# Engineering a nanobody against a Mollyvirus protein

The target is the dATP/dGTP diphosphohydrolase N-terminal domain-containing protein from Mollyvirus.

Target sequence: MDRDSSWLMVNKPRDPNDKSSRSILTSPEVIMFVEQMQFELLDNKRKGEWRDFTDPEKILSELRWHEAKLQVAMRDESDPEKLKELIADCANCLLFLRNALDLNL

Starting nanobody, numbered sequentially: EVQLVESGGGLVQPGRSLTLSCAASGFTFSNYFSGWYRQAPGKQRELVAAILDSSTYYADSVKGRFTISRDNAKNSIYLQMNSLRPEDTALYYCAAGSDSSSPTDYWGQGTQVTVSS

Predicted starting complex, target first:
Amino acid sequence: MDRDSSWLMVNKPRDPNDKSSRSILTSPEVIMFVEQMQFELLDNKRKGEWRDFTDPEKILSELRWHEAKLQVAMRDESDPEKLKELIADCANCLLFLRNALDLNL
Amino acid sequence: EVQLVESGGGLVQPGRSLTLSCAASGFTFSNYFSGWYRQAPGKQRELVAAILDSSTYYADSVKGRFTISRDNAKNSIYLQMNSLRPEDTALYYCAAGSDSSSPTDYWGQGTQVTVSS
């Protein structure tokens, strides 16, 4: 059972007249990407709880760091698994930013 | 304990050159992504240059003027800054990750570069 897909749903109504509507992840590519993001969060857990990363300026600095790693890896034609990791690291910085700006619903 | 110690900052005239150094103890630069940030007063911190193995990254604003390098024997990284402009005035920080997959873990105290007539 994939518990992570149920936790990644955003409970934000798209239709103000449909209070029962829920978003369900249906695209395999999106599910795979979210699973990679979650794996990288677990792999980095020794550095602390990611929700405690609350300074937007520091988060943006970390995004630039990971983006630079990704650019180097793409230029050097690194193996696909490294690229998946670095892309997920960048996406997780955006998740931290969304959380630090109190934009999770 | 990990320490990153920057040196080589100073006051220079526009168009001149300056070399920044960052020496590490308790940490080895080889095989780790490392580099230089800068922050001017009232501005956001900017990644200027980074190095992993022999591969380098440069911000567009410094490309062609700045060169990052690493000397593994001295456990140091360097930033050669040529054709300096007043806009390069900032506090420059050495930074490094503790492994290839981690966020930036280590920071120096910074060295001031001031470019002024």
């Amino acid at each position: 059972m994939d518990r992570d897909s149920s936790w990644l749903m955003v409970n934000k109504p798209r239709d103000p007249n449909d209070k029962s509507s829920r978003s369900i992840l249906t695209s395999p590519e999106v599910i795979m990407f979210v699973e990679q993001m979650q794996f990288e969060l677990l792999d980095n857990k020794r550095k602390g709880e990611w929700r405690d990363f609350t300074d937007p300026e520091k988060i943006l600095s970390e995004l630039r760091w990971h983006e630079a790693k990704l650019q180097v890896a793409m230029r050097d034609e690194s193996d696909p698994e490294k690229l998946k990791e670095l892309i997920a690291d960048c996406a997780n910085c955006l998740l931290f930013l969304r959380n630090a700006l109190d934009l999770n619903l | 304990e990990v320490q990153l110690v920057e040196s080589g900052g100073g006051l220079v005239q526009p168009g001149r050159s300056l070399t920044l150094s960052c020496a590490a103890s308790g940490f080895t630069f080889s095989n780790y992504f490392s580099g230089w940030y800068r922050q001017a007063p009232g501005k956001q911190r900017e990644l200027v240059a980074a190095i992993l193995d022999s591969s380098t990254y440069y911000a567009d604003s410094v490309k062609g003027r700045f060169t990052i390098s690493r000397d593994n024997a001295k456990n140091s990284i360097y930033l050669q800054m040529n054709s300096l402009r007043p806009e390069d005035t900032a506090l420059y920080y050495c930074a490094a990750g503790s492994d290839s997959s981690s966020p930036t873990d280590y920071w120096g105290q910074g060295t001031q570069v001031t470019v002024s007539s």

All structures and binding outcomes described here are computed rather than measured.

## Mutant 1

The starting nanobody, our baseline, receives F33Y in CDR1 and S101H in CDR3. F33 rests against target W65, A68 and K69, while S101 grazes a polar patch including target E85. If these changes were made, binding would probably be severely compromised.

No reliable pose emerges to explain why, and neither change can be blamed alone. Both are dropped.

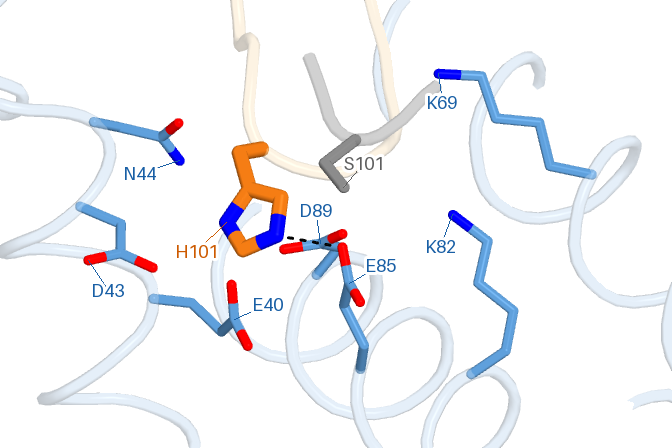
S101H near target N44, E85 and D89, with the old side chain gray, the new one orange and target residues blue. These views use one predicted model apiece and draw its polar contacts as dashes; a bond that most other predictions lack is treated as absent in the text.

## Mutant 2

A96R and G97A enlarge two CDR3 residues that skim target W65. The predicted call is reduced binding.

The pose is uncertain, though crowding near the tryptophan is plausible. The baseline stands.

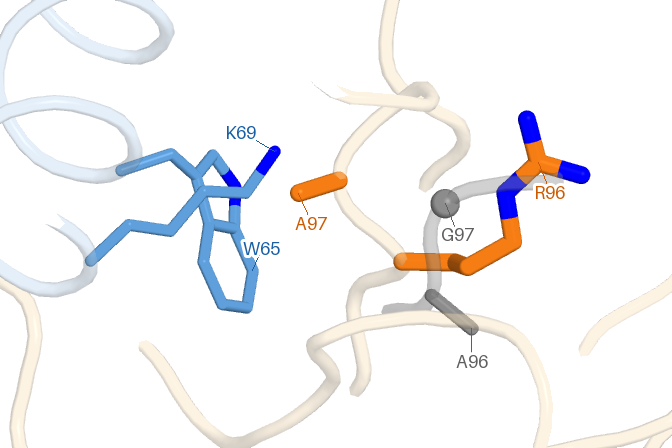
A96R and G97A beside target W65 and K69.

## Mutant 3

S98D and P103F alter CDR3, where S98 hydrogen-bonds to target K47 and P103 brushes target N44, K47, E62 and H66. The pair probably makes little difference to binding.

F103 packs against target F53, E62 and F96, and the D98 backbone bonds to target K69. Losses, including the bond from binder Q39 to target E57, may offset these gains. Neither change is kept.

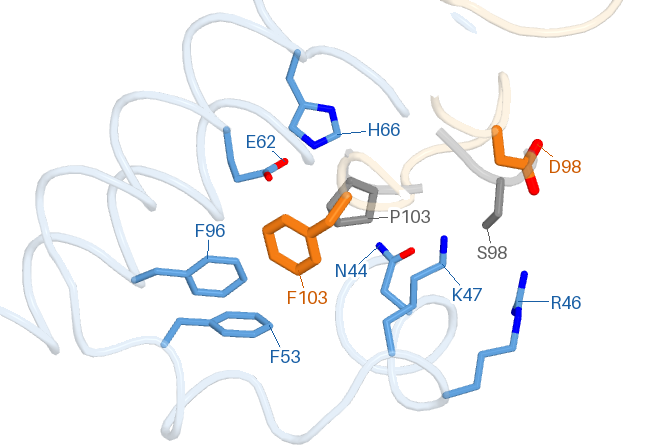
S98D and P103F with target K47, F53, E62 and F96.

## Mutant 4

Y57M in CDR2 joins G97A and D105P in CDR3. Y57 lies against target A68 and Q71, G97 skims target W65, and D105 forms a salt bridge with target K47. Evaluated computationally, the trio hurts binding badly and is discarded.

There is no dependable pose, but proline cannot keep the salt bridge and may distort the loop.

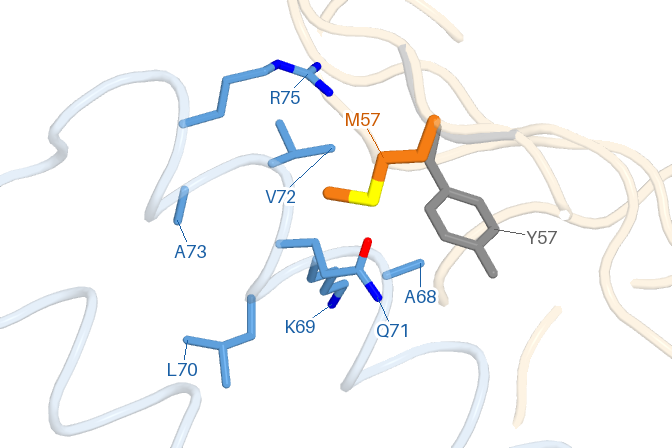
Y57M overlaid on the baseline pose, near target A68, Q71 and V72.

## Mutant 5

S34F replaces a CDR1 serine grazing target W65, and T104F replaces a CDR3 threonine hydrogen-bonded to target E62 and W65. With these changes, binding would probably be compromised.

The complex cannot be modelled confidently, though either ring might be too bulky. The baseline stays.

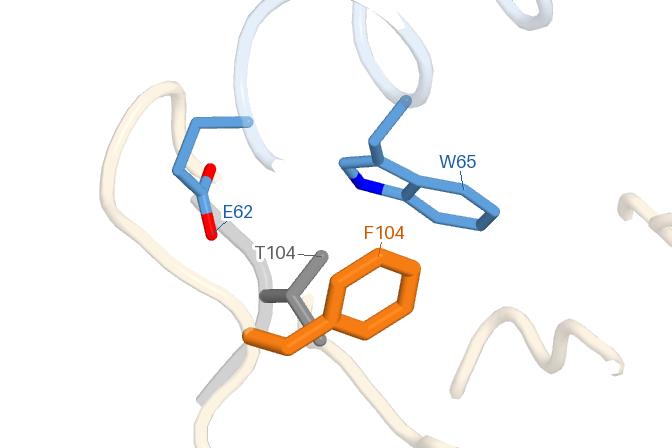
T104F beside target E62 and W65.

## Mutant 6

Consider S55W in CDR2 with S101D. S55 hydrogen-bonds to target D76, and S101 sits near target E85 and D89. The prediction is sharply reduced binding, so both are dropped.

Without a trustworthy pose, the lost hydroxyl at 55 and charge repulsion at 101 are only possible explanations.

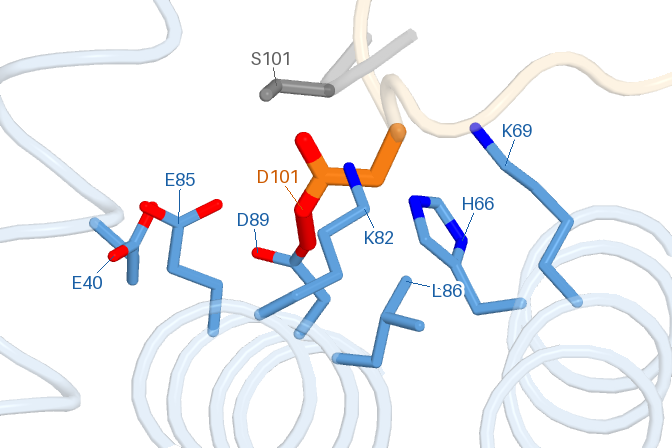
S101D near target K82, E85 and D89.

## Mutant 7

F33I and G35L in CDR1 accompany D99Y in CDR3. F33 contacts target W65, A68 and K69, G35 skims that tryptophan, and D99 brushes target R46 and K69. The combination probably impairs binding severely and is set aside.

No clear pose identifies a cause, although leucine may not fit in a glycine's space.

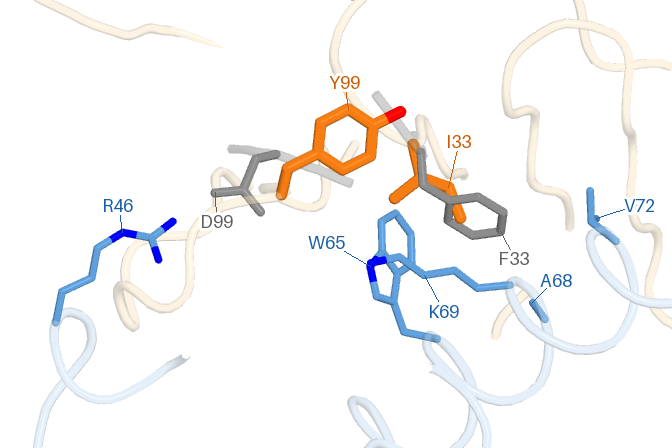
F33I and D99Y overlaid on the baseline pose, with target R46, W65 and K69.

## Mutant 8

A95N and T104F replace two CDR3 residues that pack against target W65. When modelled, the pair hurts binding and is rejected.

The geometry is uncertain. Both mutants carrying T104F fall behind, suggesting that the ring fits poorly, but neither isolates it.

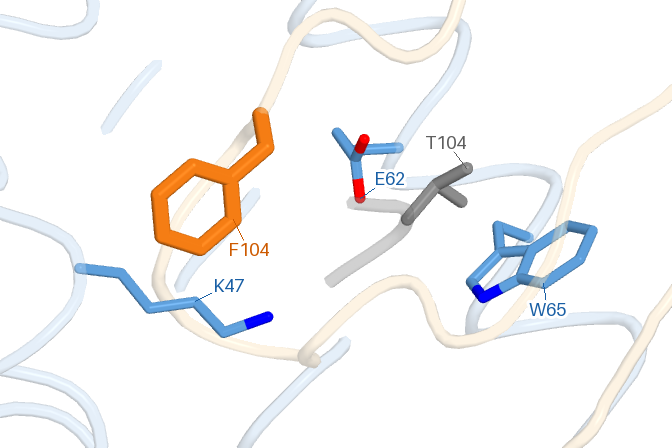
T104F overlaid on the baseline pose, near target K47, E62 and W65.

## Mutant 9

F33Y adds a hydroxyl to the ring against target W65, A68 and K69, while D99E lengthens an acid near target R46. If both were made, binding would probably suffer greatly.

No credible pose results, and the baseline holds. As in mutant 1, the hydroxyl may be hard to accommodate against this helix.

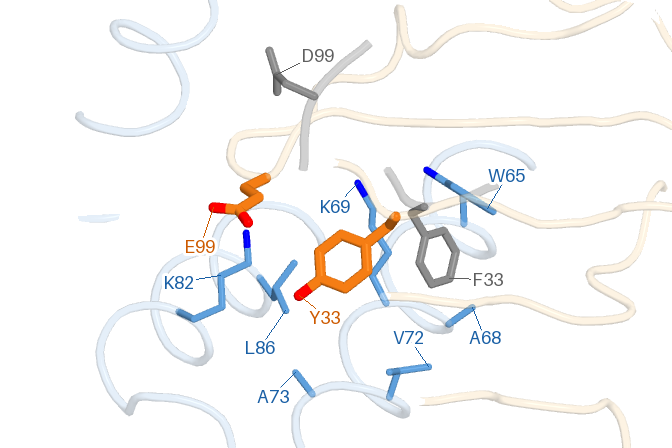
F33Y and D99E with target W65, A68, K69 and K82.

## Mutant 10

Next come F33M and G97D. F33 leans on target W65, A68 and K69, whereas G97 hardly reaches the tryptophan. The predicted call is enhanced binding, and this mutant becomes the baseline.

M33 still packs against target W65 and K69. D97 hydrogen-bonds to the former and makes a salt bridge with the latter. A carboxylate plausibly suits these neighboring donors, and flexible methionine may adapt around it, but their contributions cannot be separated here.

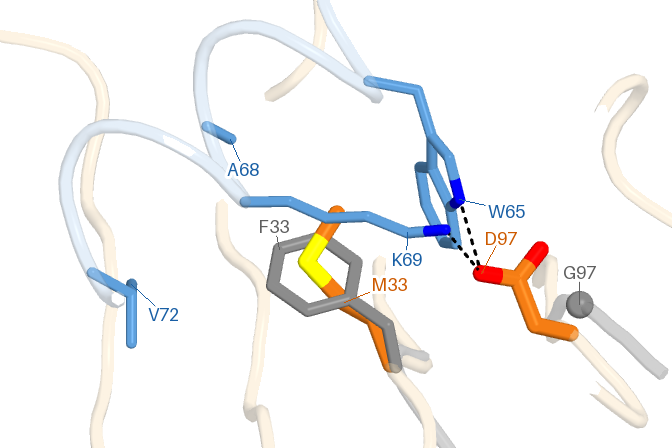
F33M and G97D beside target W65, A68 and K69.

## Mutant 11

D97G removes the acid engaging target W65 and K69, and S101V replaces a serine now hydrogen-bonded to target N44 and K47. Together they probably impair binding greatly.

No reliable pose is available, but the loss of polar side-chain contacts is a likely cause. The baseline is retained.

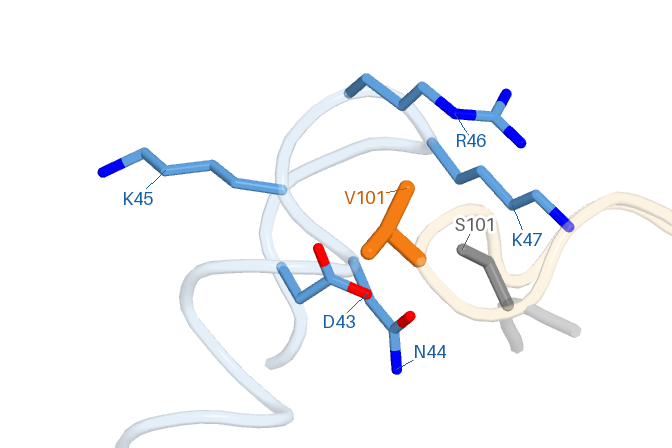
S101V overlaid on the baseline pose, near target N44 and K47.

## Mutant 12

M33F and S34M alter CDR1, where M33 contacts target W65 and K69 and S34 makes only glancing contact. In the computed evaluation, the pair hurts binding and is dropped.

F33 additionally reaches target A68 and V72, while M34 stays peripheral. Elsewhere, bonds to target E57 and K47 disappear as other contacts form, hinting at a less favorable seating. Touching more residues need not mean a better fit.

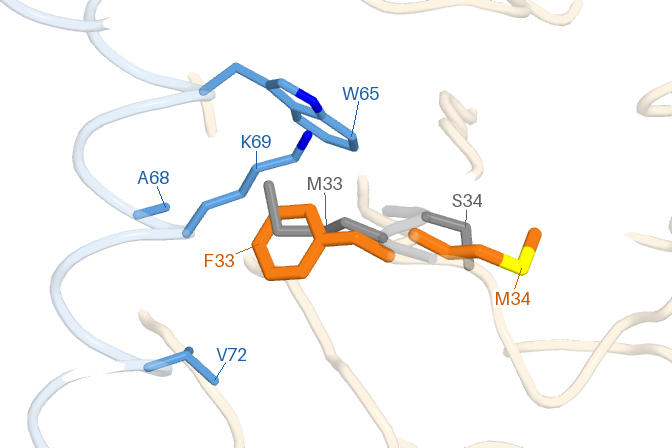
M33F and S34M with target W65, A68, K69 and V72.

## Mutant 13

L52V in CDR2 joins S101H and P103Y. L52 touches target V72, S101 bonds to target N44 and K47, and P103 rests on target K47, F53 and E62. With all three changes, binding would probably be improved, making this the new baseline.

V52 keeps its predecessor's contact, H101 hydrogen-bonds to target E85, and Y103 packs among target N44, F53, E62 and F96. Tyrosine likely fills this partly aromatic patch better than proline. S101H also appears in mutant 1, so a losing combination need not condemn each member.

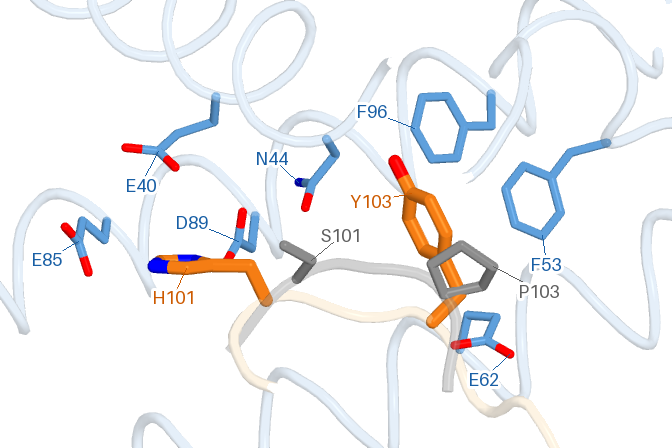
S101H and P103Y with target F53, E62, E85 and F96.

## Mutant 14

S55Y and Y57D alter CDR2, where S55 bonds to target D76 and Y57 covers target A68 and Q71. The prediction is greatly reduced binding, and neither is adopted.

The pose is unresolved. Tyrosine may be too long to preserve the serine's bond, and aspartate offers little packing surface.

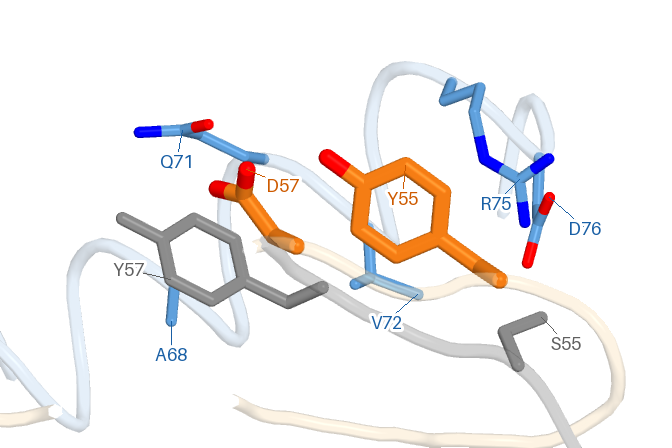
S55Y and Y57D near target A68, Q71 and D76.

## Mutant 15

M33F, H101S and Y103P restore starting residues. M33 contacts target W65 and K69, H101 bonds to target E85, and Y103 reaches target F53 and F96. The reversion probably impairs binding, so the baseline stands.

S101 and P103 make backbone bonds to target K47, but their contacts with target E85, F53 and F96 are gone. Those losses may outweigh the new bonds.

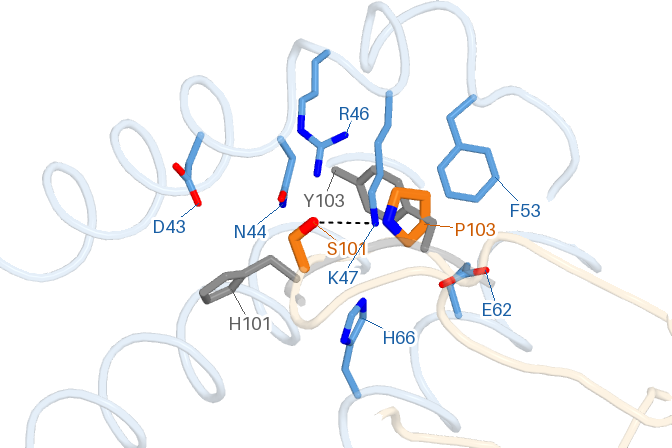
H101S and Y103P with target N44, K47, F53 and E62.

## Mutant 16

A95G and T104S each remove a methyl group. A95 packs against target W65, while T104 now packs against and bonds to target E62. On computed evaluation, the trimming hurts binding and is not kept.

G95 scarcely reaches target W65. S104 keeps the hydrogen bonds but shifts its packing to that tryptophan. Less nonpolar surface and a floppier loop may be responsible.

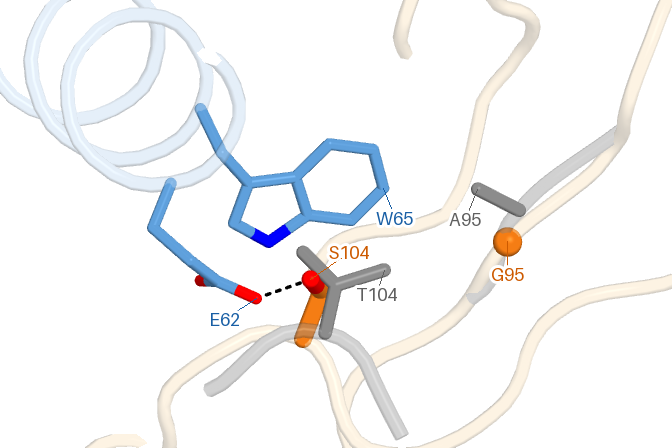
A95G and T104S beside target E62 and W65.

## Mutant 17

Y57W enlarges the ring on target A68 and Q71, and T104I removes a hydroxyl bonded to target E62. If both were made, binding would probably improve. This mutant becomes the baseline.

W57 extends to target V72 and hydrogen-bonds to target Q71. I104 retains the backbone bond to target E62 and packs against it and target W65. The hydroxyl appears dispensable, and better packing at either position could explain the gain.

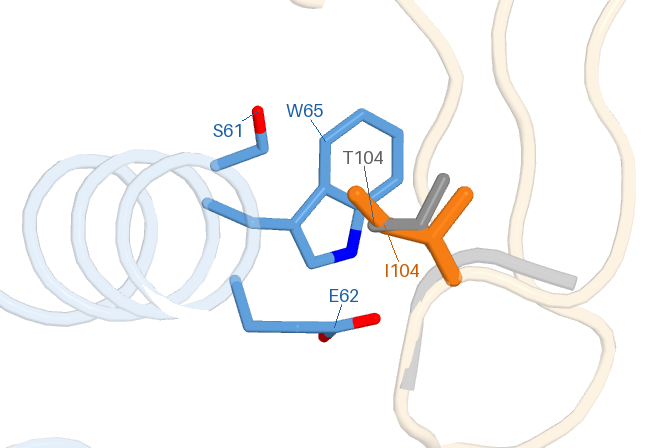
T104I with target S61, E62 and W65.

## Mutant 18

Now take M33F with Y103F. M33 lies on target W65 and K69, and Y103 among target N44, F53, E62 and F96. The predicted call is reduced binding, leaving the baseline unchanged.

F103 keeps its aromatic neighbors but trades target N44 for K47, and binder V52 loses target V72. The tyrosine hydroxyl may matter, but every mutant carrying M33F falls behind, so that change could be responsible.

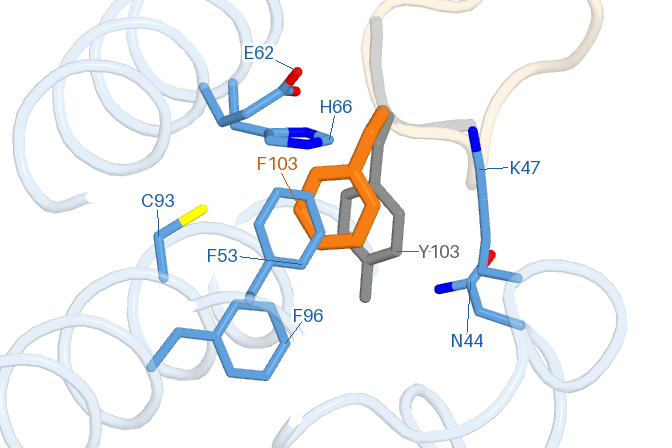
Y103F among target N44, K47, F53 and F96.

## Mutant 19

W57Y shrinks the ring on target A68, Q71 and V72, and Y103P removes the ring beside target F53 and F96. The pair probably impairs binding and is discarded.

Y57 packs only against target A68, and P103 only against target K47, suggesting that the lost aromatic coverage matters.

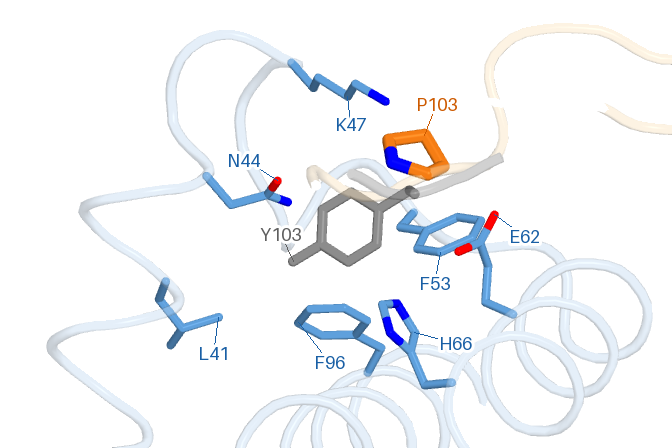
Y103P near target K47, F53, E62 and F96.

## The final design and the target's preferences

Mutant 17 is best overall, carrying F33M, L52V, Y57W, G97D, S101H, P103Y and T104I. Its interface is confidently modelled, and its predicted binding is far better than the starting nanobody's.

Final sequence: EVQLVESGGGLVQPGRSLTLSCAASGFTFSNYMSGWYRQAPGKQRELVAAIVDSSTWYADSVKGRFTISRDNAKNSIYLQMNSLRPEDTALYYCAADSDSHSYIDYWGQGTQVTVSS

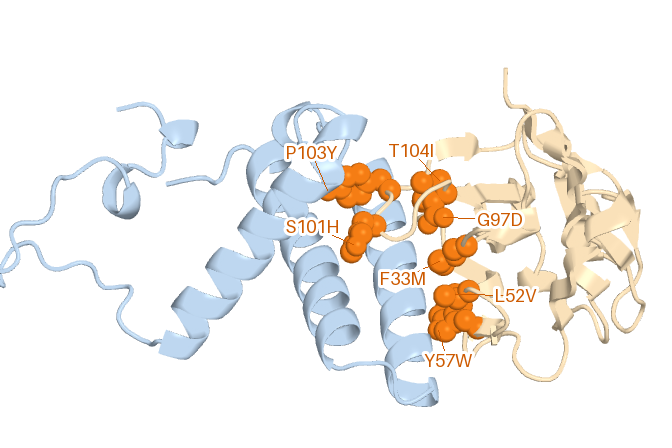
The final complex, with the target pale blue, the binder pale orange and side chains that differ from the start as orange spheres.

The predictions favor surrounding target W65 with close-fitting, largely nonpolar side chains: binder M33, A95 and I104, supported by framework Y37 and L47. They also favor large aromatics at two sites, with W57 against target A68, Q71 and V72, and Y103 against target F53 and F96.

Around this packing, the favored design supplies polar partners. Binder D97 engages target W65 and K69, while binder D53, D99 and D105 form salt bridges with target K82, R46 and K47, respectively. Binder S55 and H101 hydrogen-bond to target D76 and E85.

Because changes come in groups, warnings about single positions are tentative. The predictions disfavor combinations that put aromatic rings at binder positions 33, 55 or 104, enlarge 34 or 35, shrink 57, 95 or 103, or remove the acids at 97 or 105.